# A Nanobody on a Charged Hydrolase Surface: Worked Problems

How does a small binder hold a surface where positive and negative side chains sit almost shoulder to shoulder? A charge that suits one neighbour may repel the next, and the stretches of exposed backbone between them ask for hydrogen bonds. The target is an alpha/beta family hydrolase from Halomonas, shown as a sequence that may be one domain of it. The binder is a nanobody. Everything below is computed: both the structures and the changes in binding are predictions, and none has been measured.

Target sequence: MVEELSRWCDILTHPHGGTPWLGGKSMGGRVASLLAAREKAAGLVLCGYPFHPPRRPDRLRLAHWPDIDCPTLVVQGSRDPFGTREEVEAYSLGERACVHWLEDGDHDWKPRRRSGRTQAKLIEEGAAAIAAFMKAHRVPQ

Starting nanobody: DVQLQASGGGSVQAGGSLRLSCVASQNVSSFGAVGWYRQVPGSQRERVALIRRSDETYAGSVEGRFTISRDNAKNSIYLQMNNLKPEDSAVYYCRATSEEAYWGQGTQVTVSS

Numbering runs straight along each chain, not by an antibody scheme. The target's site offers Arg38, Lys40 and His64 alongside Glu39, Asp67 and Asp69. In the starting model, the binder meets it with three arginines from its loops (Arg52, Arg53, Arg95) and one from its framework (Arg47). Arg47 hydrogen-bonds to the backbone of target Pro66 and forms a salt bridge with Asp69.

Each round swaps residues in the parent sequence, the best design so far. Swaps are carried forward only when the round brings a predicted gain.

## G32D/L50G

Q: Gly32 is in CDR1 and Leu50 in CDR2. What happens when the first becomes an acid and the second loses its side chain?

A: A predicted loss, so the parent stays as it is. Gly32 only grazes target Ala37 and Arg38, whereas Asp32 lies against Arg38 and forms a salt bridge with it. Leu50 rests on target Asp67, and Gly50 keeps no lasting contact. Binder Tyr37 gains contact with Pro66, but Asp55 leaves Lys40. Perhaps one new salt bridge does not repay the contacts given up, though the two swaps are not separated.

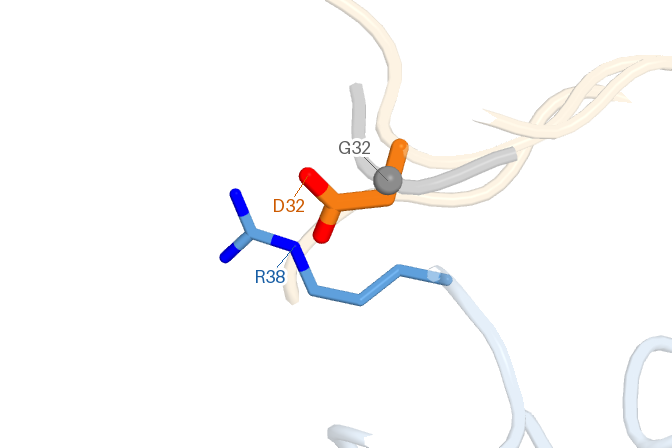
Close-up of G32D near target Arg38, with the old side chain in gray, the new one in orange and the target in blue. These views use one predicted model apiece and draw its polar contacts as dashes; the description keeps to bonds found in a majority of the models.

## G32Y/R53E/T97K

Q: Now CDR1 receives an aromatic ring, Arg53 in CDR2 has its charge reversed, and Thr97 in CDR3 becomes a lysine. How does the parent compare?

A: Predicted affinity is lower than the parent's. Tyr32 does lie against target Arg38. Arg53, however, had a salt bridge with Glu39 and a backbone-to-backbone hydrogen bond with Arg38; Glu53 shows neither and sits near Glu39 with the same charge. Lys97 still touches His64 but loses Thr97's hydrogen bond to Asp67. Repulsion between Glu53 and Glu39 is a likely contributor.

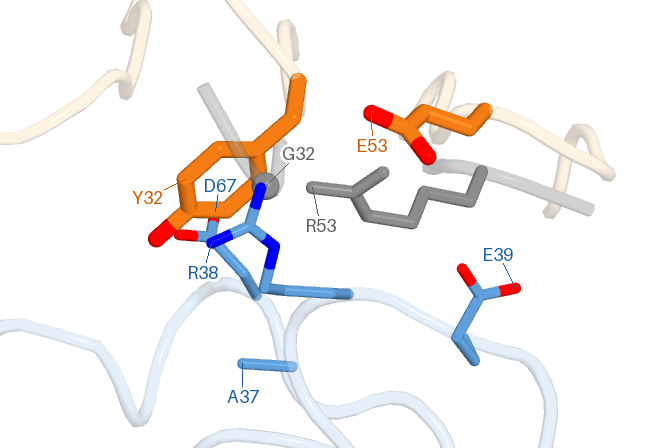
Close-up of R53E and G32Y, with target Ala37, Arg38, Glu39 and Asp67.

## G32L/R52Y/S98Q

Q: Arg52 sits in CDR2, and Ser98 in CDR3 just grazes target Leu34. What if they become tyrosine and glutamine, while Gly32 becomes leucine?

A: This is a large predicted loss, and the model cannot place the variant with confidence, so its new contacts are unreadable. What is at stake is clearer: the side chain of Arg52 hydrogen-bonds to the backbone of target Ala36 and Asp67 and lies along Ala37 and Arg38. Tyrosine carries no positive charge, which may be part of the cost.

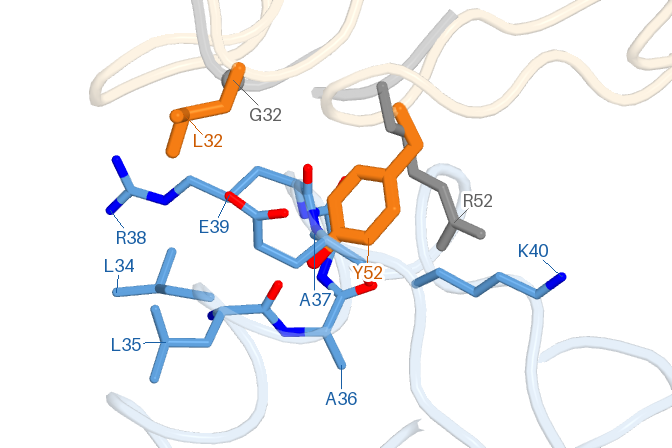
Close-up of R52Y and G32L laid onto the earlier design's pose, with target residues from Leu34 to Lys40.

## R53K/R95F

Q: One swap keeps a positive charge in CDR2; the other replaces a CDR3 arginine with an aromatic ring. Does the pair hold?

A: Predicted affinity is far lower, and no reliable arrangement emerges. In the parent, Arg95 forms a salt bridge with target Asp67, hydrogen-bonds to the backbone of Ala63 and rests on Pro66. Phenylalanine could still offer a surface to Pro66, but not a charge to Asp67, and that is the likelier weakness. Lys53 cannot be cleared of blame, since the two arrive together.

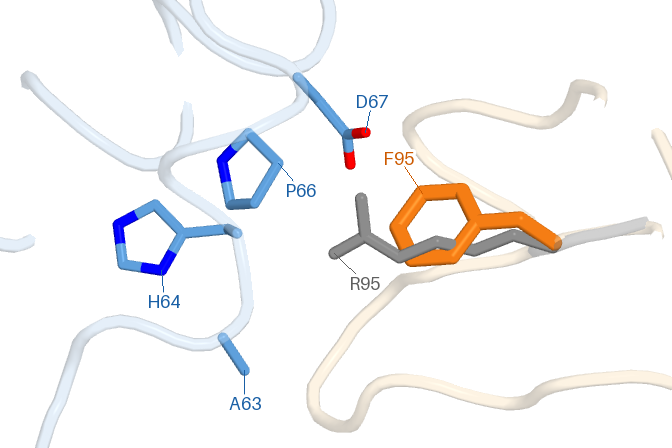
Close-up of R95F laid onto the earlier design's pose, with target Ala63, His64, Pro66 and Asp67.

## R53Y/S54T/R95F

Q: Here Phe95 returns, this time with tyrosine at 53 and threonine at 54. Ser54 is the CDR2 residue whose side chain hydrogen-bonds to the backbone of target Lys40. What follows?

A: Again a large predicted loss, with the variant's position left uncertain. Threonine keeps serine's hydroxyl, so polarity alone gives no reason to fault it. Tyr53 gives up the charge that Arg53 pairs with Glu39, and Phe95 gives up the one facing Asp67. The missing charge at 95 is a plausible common thread with the previous round, not a proven one.

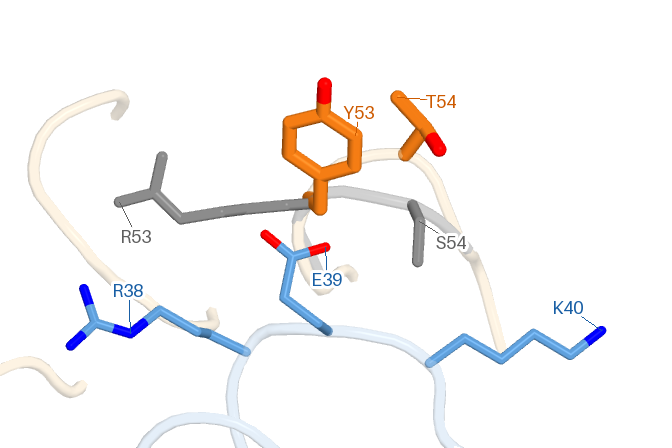
Close-up of R53Y and S54T laid onto the earlier design's pose, with target Arg38, Glu39 and Lys40.

## G32T/L50Q/T57F

Q: Thr57, at the far end of CDR2, just grazes target Asp69. What if it becomes phenylalanine while Gly32 becomes threonine and Leu50 glutamine?

A: The prediction falls steeply, and the modelled interface is too uncertain to interpret. The parent's contacts here are modest: Leu50 rests on Asp67, while Gly32 and Thr57 have only glancing ones. These contacts do not explain so large a drop, nor say which swap matters most.

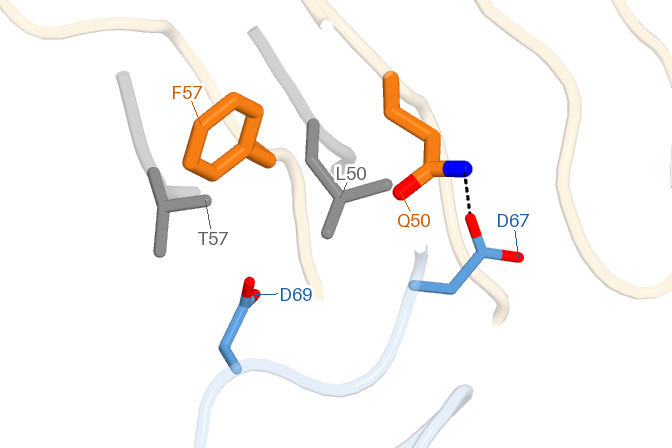
Close-up of L50Q and T57F, with target Asp67 and Asp69.

## T57D/T97R

Q: Two threonines become charged, one negative in CDR2 and one positive in CDR3. Do the charges find partners?

A: Not in any form the model can settle on; predicted affinity is much lower. Thr57 lies near target Asp69, so an aspartate there probably meets a like charge. Thr97 touches His64 and hydrogen-bonds to Asp67, and whether Arg97 could keep either contact is unknown.

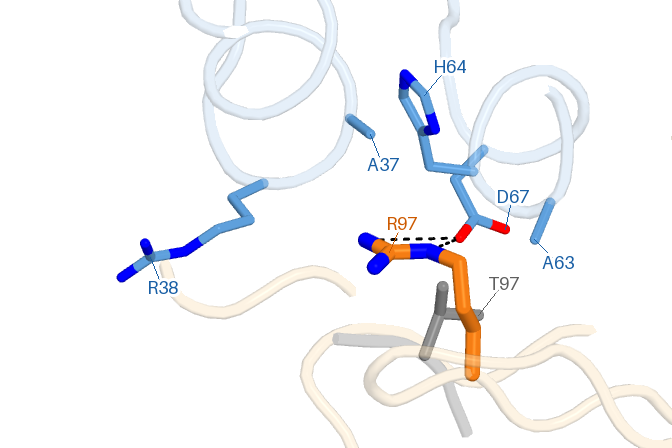
Close-up of T97R, with target Ala37, Arg38, Ala63, His64 and Asp67.

## G32R/E99M/E100D

Q: Glu99 and Glu100 sit in CDR3, at the fringe of the contact: Glu99 near target Arg30, Leu34 and Ala63, Glu100 near Ala63 alone. What do methionine and aspartate do there, with arginine at 32?

A: They come with a large predicted loss and no dependable pose. Position 32 looks toward target Arg38, so Arg32 likely brings positive charge toward positive charge. The parent's slight contacts at 99 and 100 leave the share of those swaps open.

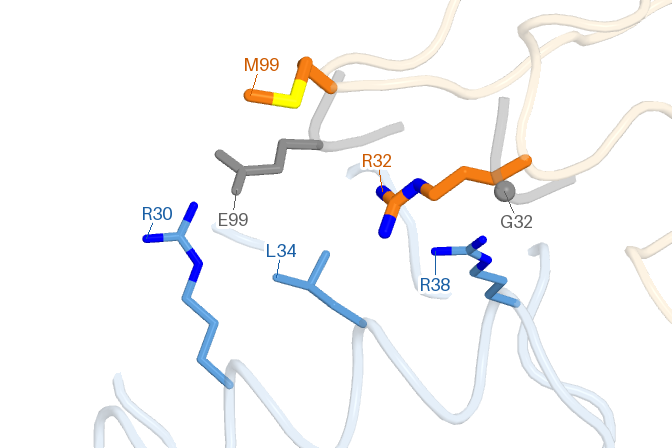
Close-up of G32R and E99M, with target Arg30, Leu34 and Arg38.

## G32N/R53V/S54D

Q: This round puts a small polar residue at 32, removes the charge at 53 and adds a negative one at 54. Does the trade pay?

A: It does: a plain predicted gain, and all three swaps join the parent sequence. Asn32 rests on target Arg38. Val53 gives up the salt bridge with Glu39 but keeps the backbone-to-backbone hydrogen bond with Arg38 and touches both residues. Asp54 keeps the side-chain hydrogen bond to the backbone of Lys40 and now lies against Lys40 and Glu39, despite sharing Glu39's charge. Removing Arg53's positive charge from beside Arg38 may help, but the three swaps share the credit.

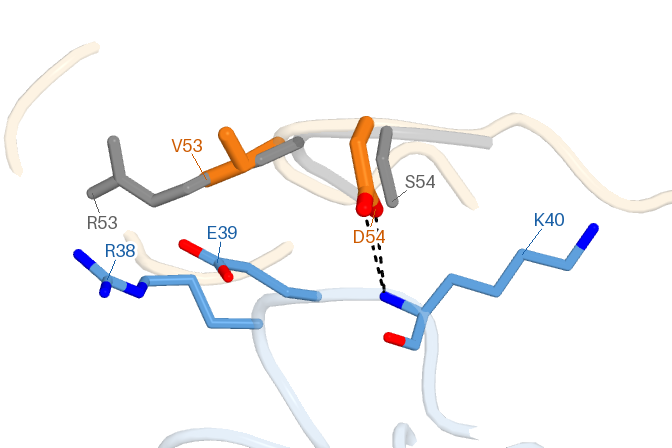
Close-up of R53V and S54D, with target Arg38, Glu39 and Lys40.

## R52F/D54N

Q: In the new parent, what if Arg52 becomes an aromatic ring and Asp54 its neutral amide?

A: Predicted affinity collapses, and the variant has no trustworthy placement. Arg52 had been bonding to the backbone of target Ala36 and Asp67, and phenylalanine's side chain has neither charge nor hydrogen-bonding groups. That is the simplest inference. Asn54 also loses a negative charge beside Lys40, so its part remains unresolved.

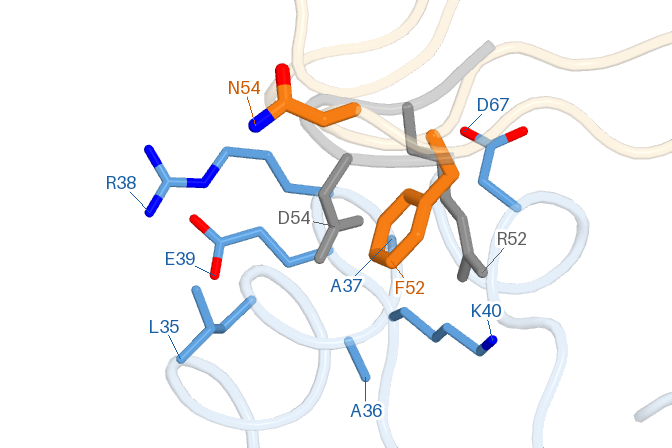
Close-up of R52F and D54N laid onto the earlier design's pose, with target residues from Leu35 to Lys40 and Asp67.

## N32Q/S98Y

Q: Glutamine is asparagine with a slightly longer side chain; tyrosine is far bulkier than serine. How do they fare at 32 and 98?

A: Badly, by a wide predicted margin, and without a clear view of the new interface. Asn32 rests on target Arg38, and Ser98 only brushes Leu34 and His64. Tyrosine's bulk may crowd that second spot, but the contacts do not settle it.

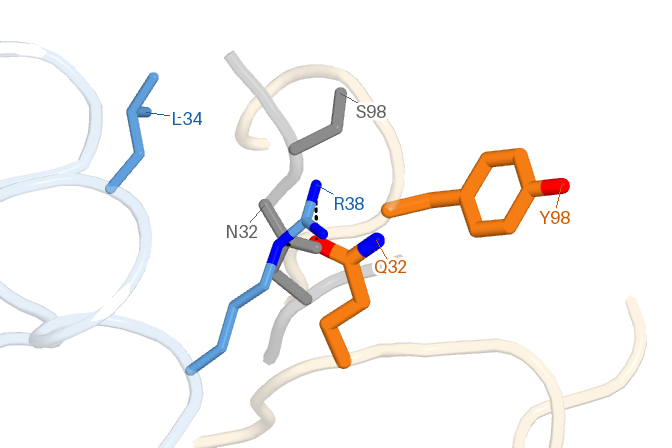
Close-up of N32Q and S98Y, with target Leu34 and Arg38.

## R95Q/T97S/A101S

Q: All three swaps fall in CDR3, and all put in uncharged polar residues. Is polarity enough?

A: The computed answer is a large loss, with the binder's placement unresolved. Gln95 can still hydrogen-bond but cannot supply the charge that Arg95 sets against target Asp67, a likely reason. Ser97 keeps a hydroxyl, and Ala101 had only a glancing contact with Ala63, so neither swap has an obvious fault.

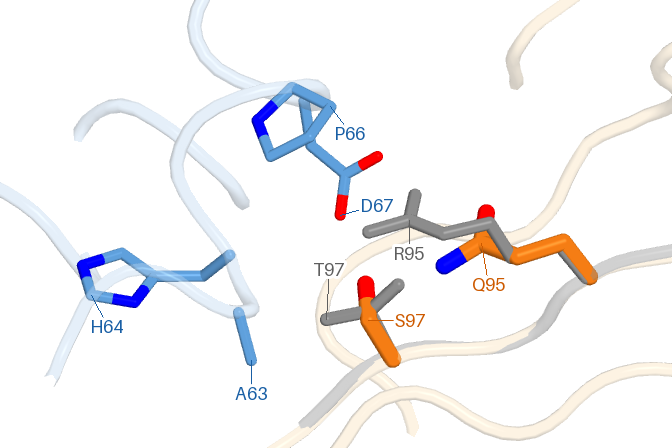
Close-up of R95Q and T97S laid onto the earlier design's pose, with target Ala63, His64, Pro66 and Asp67.

## L50D/V53I/R95L

Q: Leu50 and Arg95 both meet target Asp67. What if one becomes an acid and the other a plain hydrocarbon, with isoleucine at 53?

A: Predicted binding is far weaker, and the pose cannot be relied on. Asp50 brings a negative charge toward Asp67 just as Leu95 removes the positive one, so unfavourable charge is a reasonable inference. Ile53 closely resembles Val53, but this round cannot clear it.

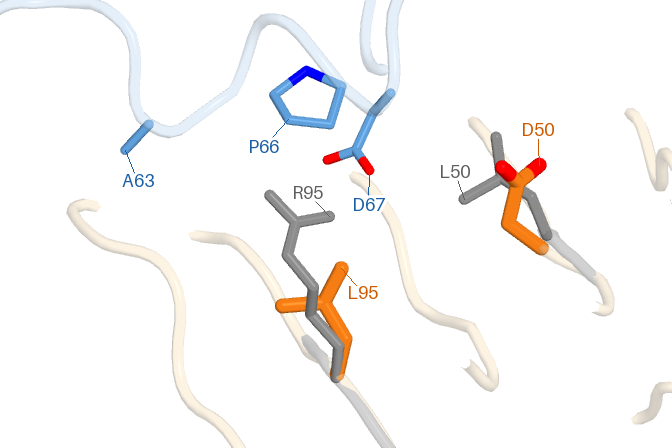
Close-up of R95L and L50D laid onto the earlier design's pose, with target Ala63, Pro66 and Asp67.

## R52K/S98D

Q: Arg52 becomes the other common positive residue, and Ser98 an acid. Is lysine an adequate stand-in?

A: The pair brings a predicted gain, and both swaps are carried forward. Lys52 keeps the side-chain hydrogen bonds to the backbone of target Ala36 and Asp67, adds a salt bridge with Asp69, and touches Ala37, Arg38 and Glu39. Val53 loses its contact with Glu39. Asp98 brushes Leu34 and His64 much as serine did. Keeping a positive charge at 52 probably matters, though Asp98 may contribute.

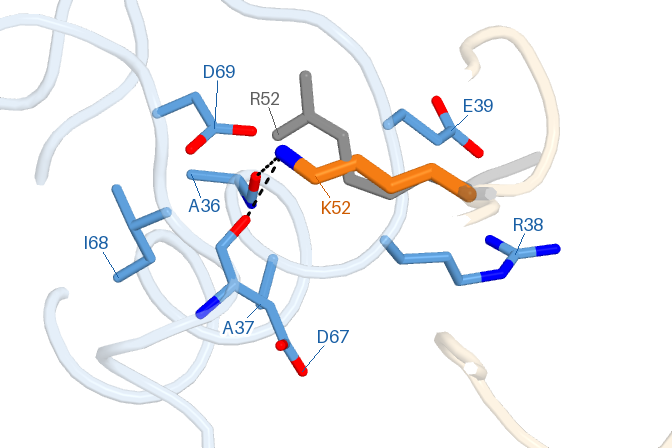
Close-up of R52K, with target residues from Ala36 to Glu39 and from Asp67 to Asp69.

## V34M/L50N/K52R

Q: Arginine returns at 52, asparagine replaces Leu50, and Val34 in CDR1, which has no lasting target contact, becomes methionine. Is anything won?

A: Yes, predicted affinity is higher again, and this becomes the parent sequence. Asn50 hydrogen-bonds to target Asp67, where leucine only rested on it. Arg52 keeps both backbone hydrogen bonds but gives up lysine's salt bridge with Asp69, while Val53 regains Glu39. The new polar contact at 50 is a likely help. Met34 still has no lasting contact, so its effect is unexplained.

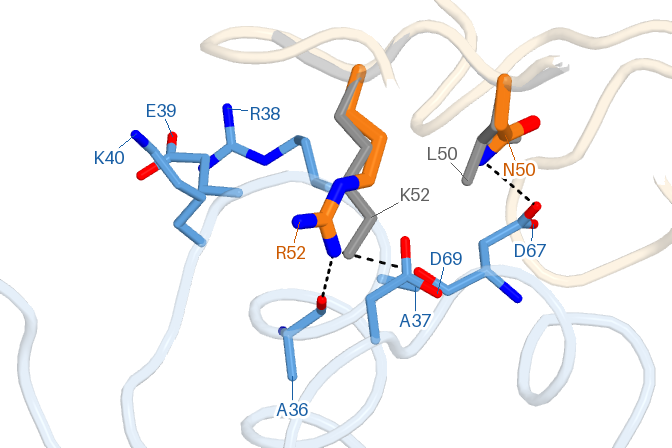
Close-up of K52R and L50N, with target residues from Ala36 to Lys40, Asp67 and Asp69.

## The Design That Stands at the End

The last parent is the best overall, with a large predicted gain over the start and a confidently modelled interface. It carries G32N, V34M, L50N, R53V, S54D and S98D; position 52 is arginine again.

Final nanobody: DVQLQASGGGSVQAGGSLRLSCVASQNVSSFNAMGWYRQVPGSQRERVANIRVDDETYAGSVEGRFTISRDNAKNSIYLQMNNLKPEDSAVYYCRATDEEAYWGQGTQVTVSS

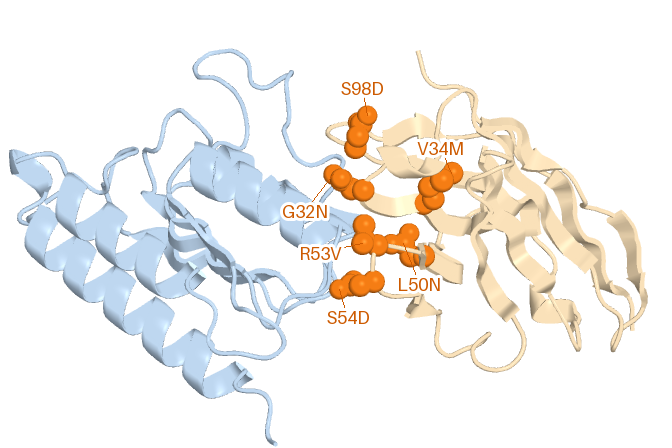
The whole final complex, with the target in pale blue, the binder in pale orange and the side chains that differ from the start as orange spheres.

## What This Target Wants from a Binder

The predictions favor a positive side chain at 52, where it hydrogen-bonds to the backbone of target Ala36 and Asp67. Both lysine and arginine appear in improved designs, while both aromatic replacements come with large losses. They also favor keeping Arg95 opposite Asp67: phenylalanine, glutamine and leucine all accompany steep drops, though never alone. Arg47 holds Pro66 and Asp69 throughout and is never tested.

Around these anchors, the better designs use small or medium side chains. Asn50 bonds to Asp67, yet glutamine at 50 sits in a much weaker variant, so being polar is not enough. Asn32 suits Arg38 in the best designs, while its longer relative glutamine appears in a poor one. Val53 keeps the backbone link to Arg38 without a charge, and Asp54 reaches Lys40. Thr97, with its contacts to His64 and Asp67, outlasts every replacement tried.

What to avoid, on this evidence, is a negative charge at 50 or 57, close to the target's acids, or at 53 beside Glu39, and a positive one at 32, facing Arg38. Bulk at 98 is also doubtful. Since every round combines swaps, these are leads to test one at a time, not settled rules.